Nanobody variants against a Microlunatus HPt domain protein

Target, a histidine-containing phosphotransfer (HPt) domain-containing protein from Microlunatus: MGAMTDSDRPSPSPEAVFDSISAQAQETNRIRVEALAEVILRSDPTGLSEDDRRQAKDLAHQIAGSAGTFGFDLASEVARQVEQLLLREPDSAQLAELEQQVVELRSALA

Starting nanobody, numbered sequentially along the chain: QVQLQESGGGLVQTGGSLRLSCKASGRTSSLYYMAWSRQAPGKQREFVASILLLLDLTYYSGSVKGRFTVSRDNAKETVYLQMNDLKPEDSAVYYCAASEGIRGARELEVYDYWGRGTQVTVSS

All structures and outcomes here are model predictions rather than experimental results.

Variant 1. L52→W/I102→K/E107→K is predicted to be severely damaging. In the parent sequence, CDR2 L52 rests against target I31, while in CDR3 I102 contacts target E34 and E107 forms a salt bridge with target R42. The variant cannot be placed reliably; tryptophan bulk or charge reversal beside R42 could be responsible.

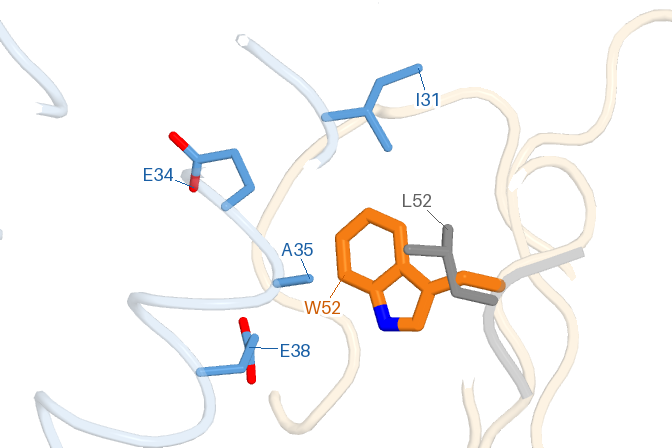
L52→W near target I31 and E34, with the old side chain gray, the new one orange and target residues blue. Each close-up shows one of several predicted models, with close polar atoms joined by dashes; only those that persist from model to model count as bonds in the text.

Variant 2. R106→H in CDR3 reduces predicted binding. Arginine's salt bridge to target D52 gives way to hydrogen bonds and packing with target E38 and R42. These apparently do not compensate, which suggests that a long, positive side chain suits this position.

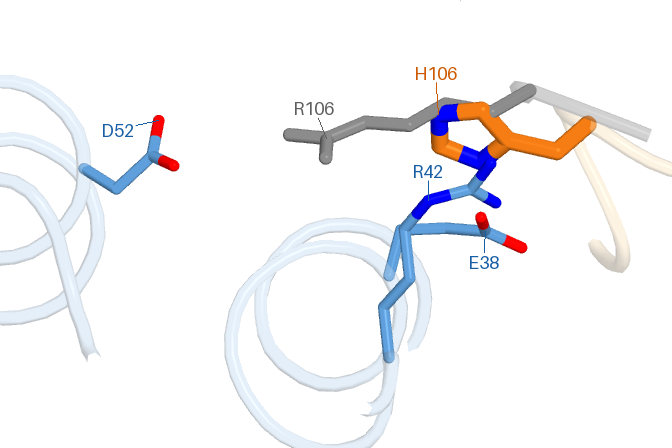
R106→H with target E38, R42 and D52.

Variant 3. L54→F/Y59→E/E107→Q ranks far worse. No dependable complex emerges. The substitutions enlarge a CDR2 contact with target I31, put an acid where CDR2 Y59 meets the acidic target E38, and remove the charge that pairs with target R42. Their effects cannot be separated.

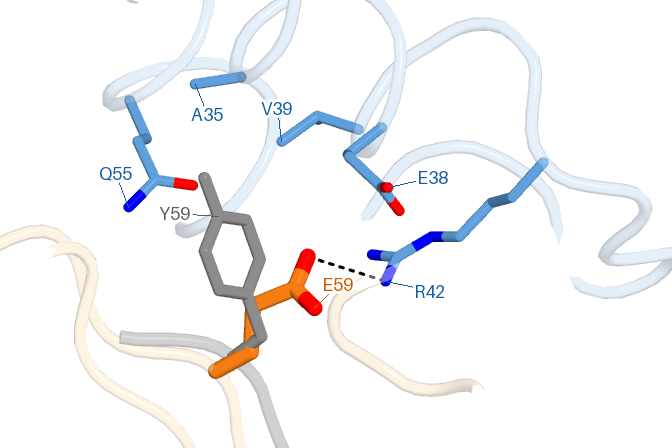
Y59→E with target E38, R42 and Q55.

Variant 4. G104→K/A105→G/E107→D, all in CDR3, gives a predicted loss. K104 retains the backbone hydrogen bond to target E38, but G105 loses alanine's backbone bond and packing there. D107 no longer pairs with target R42, perhaps because aspartate is shorter.

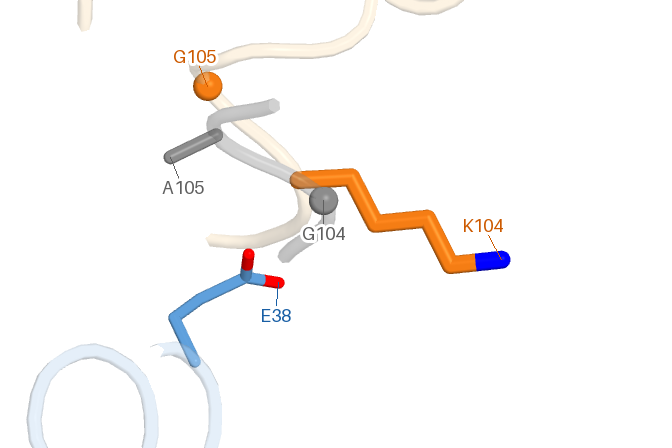
G104→K and A105→G beside target E38.

Variant 5. With Y32→W/Y59→L/I102→N, predicted affinity is much lower. The parent residues lie against target I31 (from CDR1 Y32), E38 (from Y59) and E34 (from I102). Reshaping them together may spoil the fit, but the modelled arrangement is too uncertain to show how.

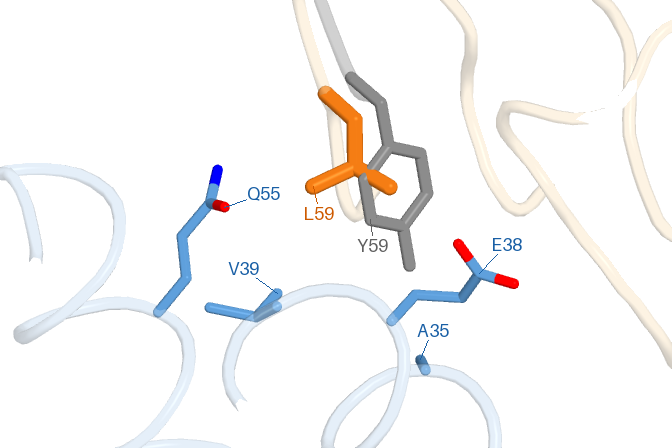
Y59→L with target A35, E38 and V39.

Variant 6. I102→Y/R103→F in CDR3 ranks worse. Y102 adds target I31 to its contact with E34, but F103 only grazes target E34 and E38, giving up arginine's salt bridge to E34. Binder A105 also stops packing against target E38, so the aromatic pair may unsettle the loop.

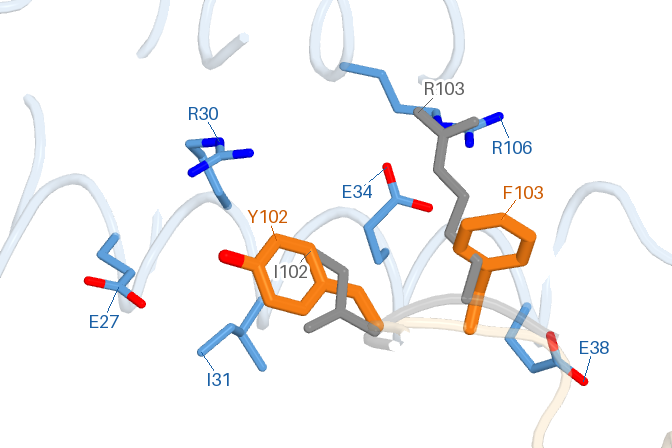
I102→Y and R103→F with target I31, E34 and E38.

Variant 7. Y59→E/R103→K/R106→Q brings a large predicted loss. The model finds no trustworthy binding arrangement. Lysine conserves the charge facing target E34, but glutamine cannot form a salt bridge with target D52, and glutamate at binder position 59 again risks repelling target E38.

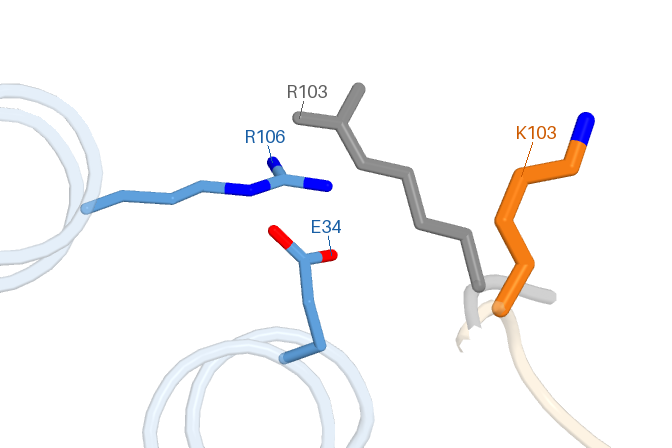
R103→K with target E34 and R106.

Variant 8. L31→I/I102→L/R103→E is predicted to be advantageous and becomes the parent sequence. CDR1 position 31 makes no stable contact before or after. L102 touches target I31 as well as E34, extending the nonpolar packing. E103 trades a salt bridge with target E34 for a like-charge approach, but removes a positive charge near target R106. Packing or relieved repulsion may account for the gain; no substitution is isolated.

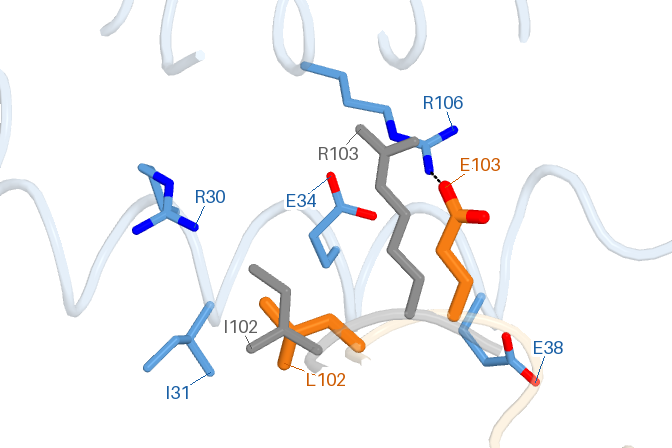
R103→E and I102→L with target I31, E34 and R106.

Variant 9. Predicted binding is sharply reduced by L55→I/L57→Y/L102→Y. In the parent, CDR2 L55 sits against target I31 and R32, CDR2 L57 against target L59, and L102 against target I31 and E34. The variant has no reliable placement, possibly because altered branching and aromatic bulk fit these helical surfaces poorly.

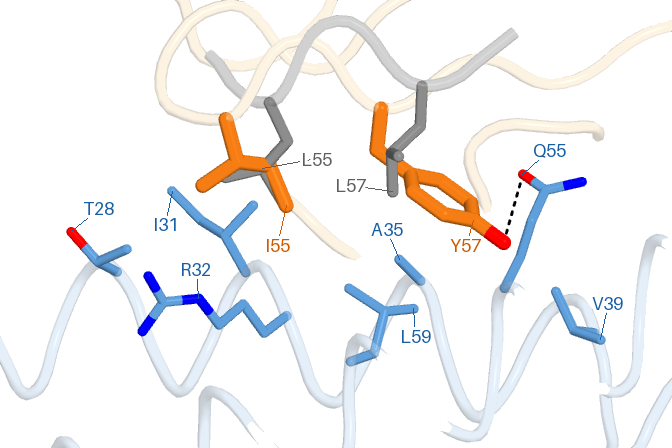
L57→Y and L55→I with target I31, R32 and L59.

Variant 10. A105→R in CDR3 improves predicted binding and is carried forward. Alanine offers a backbone hydrogen bond and packing to target E38. Arginine loses that bond but lies along target E38 and V39, forms a salt bridge with D52 and hydrogen-bonds to Q55. Its length and charge appear well matched to this acidic surface. Binder R106 releases target D52 and bonds to the backbone of target R42 and S43, while CDR2 T58 gains a backbone hydrogen bond to target Q55.

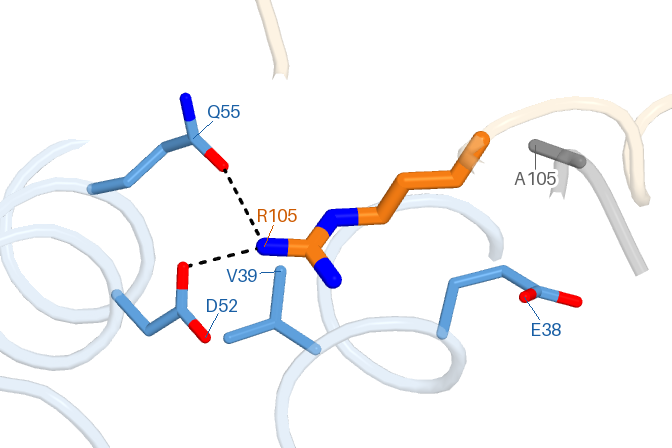
A105→R with target E38, V39, D52 and Q55.

Variant 11. L57→V/L102→K/R105→L ranks far worse. Its position on the target is unresolved. Valine shortens a side chain now resting on target Q55, and lysine puts charge at the contact with target E34. Leucine cannot reproduce R105's polar bonds to target D52 and Q55.

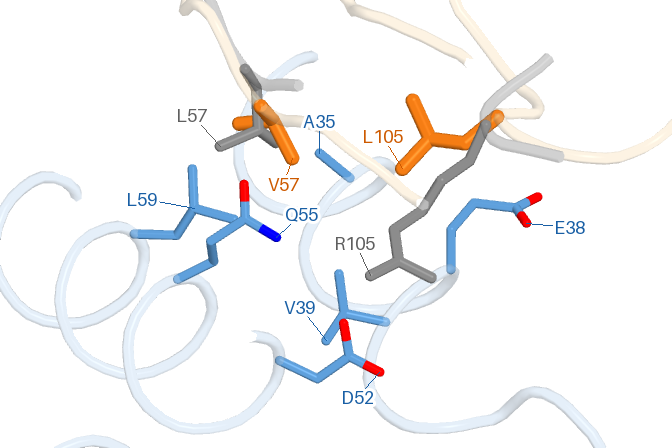
R105→L and L57→V with target V39, D52 and Q55.

Variant 12. L57→N/R106→H is predicted to be strongly damaging. In the parent, L57 contacts target Q55, while R106 engages the backbone of target R42 and S43 and pairs with D44 in a loop. No credible complex is modelled. The loss agrees with variant 2, though the polar N57 may contribute.

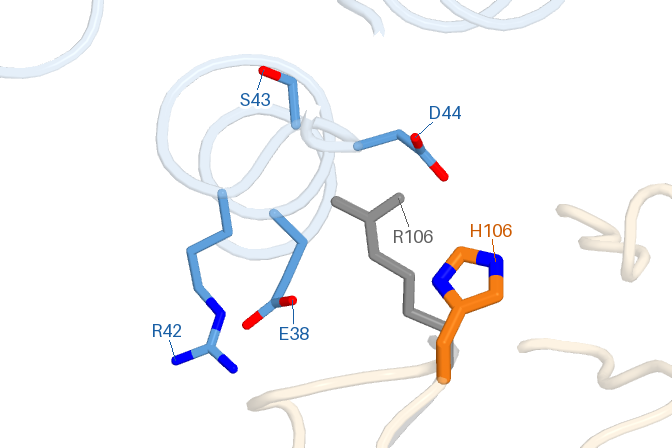
R106→H, overlaid on the parent's pose, with target R42, S43 and D44.

Variant 13. For R105→L/R106→N/E107→Y, predicted affinity is far lower. These CDR3 substitutions remove the charges that pair with target D52, D44 and R42, respectively. Lost electrostatic anchoring is a plausible cause, although the variant's own contacts cannot be established.

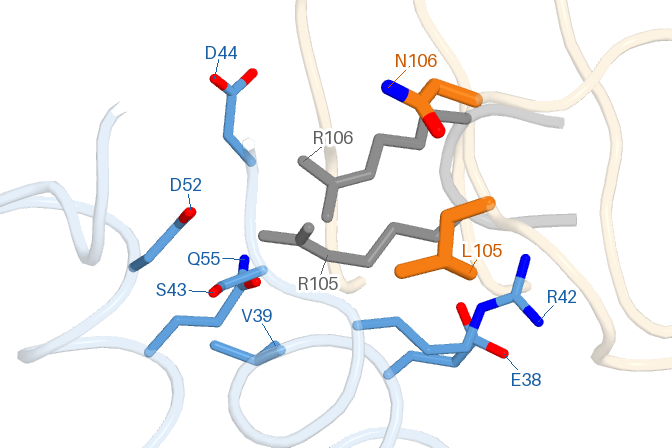
R105→L and R106→N, overlaid on the parent's pose, with target R42, D44 and D52.

Variant 14. L54→Q/E107→S gives a predicted gain and becomes the parent sequence. In CDR2, Q54 keeps leucine's contact with target I31 but drops T28. S107 merely brushes target R42, so that salt bridge is dispensable here. Binder R106 leaves target S43 and joins R105 in pairing with target D52. This rearrangement may help, but neither substitution can be credited alone.

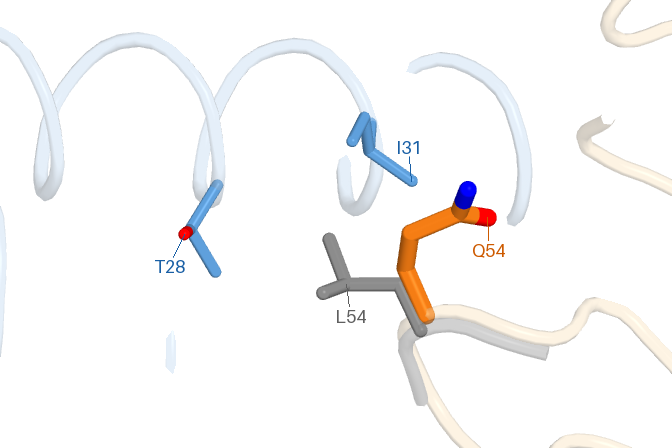
L54→Q with target T28 and I31.

Variant 15. Y32→L/E100→N/R105→S greatly reduces predicted binding. Binder L32 loses tyrosine's contact with target I31, and CDR3 position 100 remains out of steady contact. S105 hydrogen-bonds to target E38 but forfeits V39, D52 and Q55. Binder T58 also loses target Q55. New contacts from binder Y59 to target Q55 and binder L57 to target L59 apparently fall short of compensating.

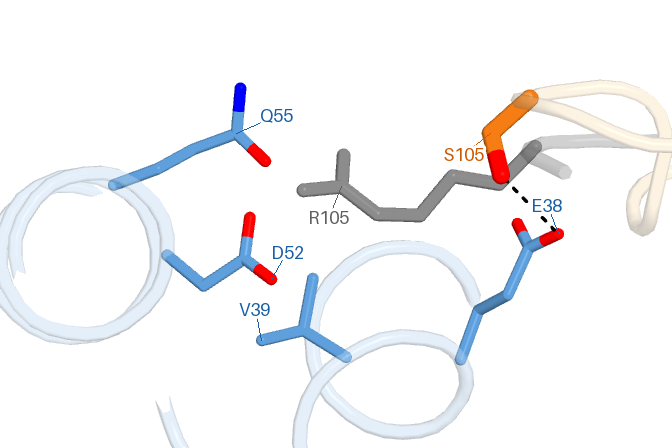
R105→S with target E38, V39, D52 and Q55.

Variant 16. L102→I/S107→K in CDR3 ranks much worse. I102 still meets target E34, K107 has no persistent partner where serine skims target R42, and binder L57 gains target L59. These small changes do not explain so large a loss, though lysine near R42 may be electrostatically unfavorable.

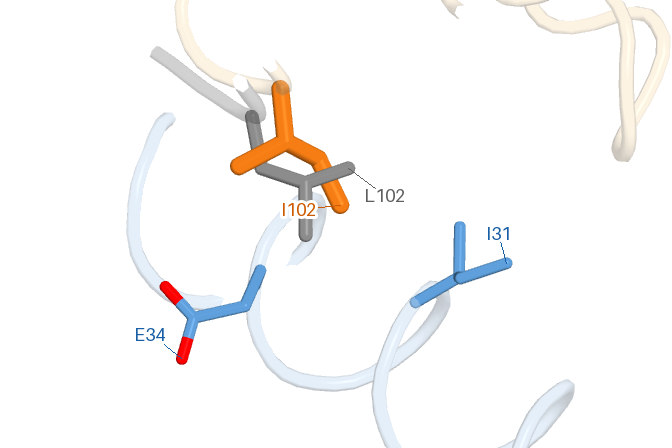
L102→I with target I31 and E34.

The best design is variant 14, which carries L31→I/L54→Q/I102→L/R103→E/A105→R/E107→S. It ranks far better than the starting nanobody, and its interface is predicted with confidence.

Final sequence: QVQLQESGGGLVQTGGSLRLSCKASGRTSSIYYMAWSRQAPGKQREFVASILLQLDLTYYSGSVKGRFTVSRDNAKETVYLQMNDLKPEDSAVYYCAASEGLEGRRSLEVYDYWGRGTQVTVSS

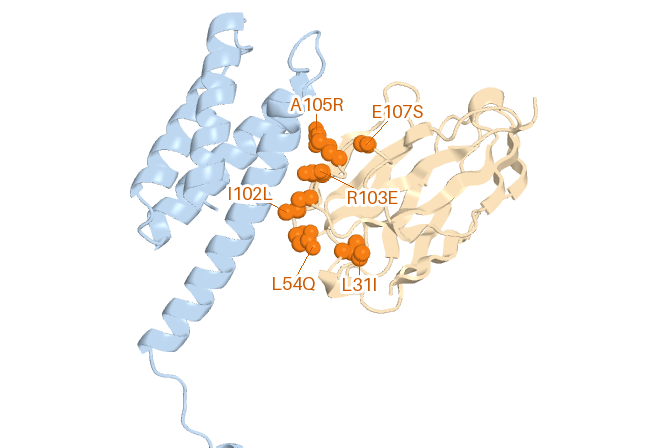
The final complex, with the target pale blue, the binder pale orange and side chains that differ from the start as orange spheres.

The predictions favor a binder that covers target I31 and supplies positive charge to target D52. Binder Y32, L52, Q54 and L55 surround I31, mostly with nonpolar or aromatic surface, and L102 and E103 lie against target E34 and E38. Binder L57 and the T58 backbone engage target Q55, while framework K65 pairs with target D51. The clearest preferences, each supported by a single substitution, are for arginine at binder positions 105 and 106, both long enough to reach target D52. Position 107 accepts a small, neutral serine, and the starting salt bridges to target E34 and R42 are not required.

The predictions argue against shorter, uncharged replacements for either arginine. Lysine at binder 102 or 107, glutamate at 59, and added aromatic bulk around target I31 also look unfavorable, although each appears only alongside other substitutions.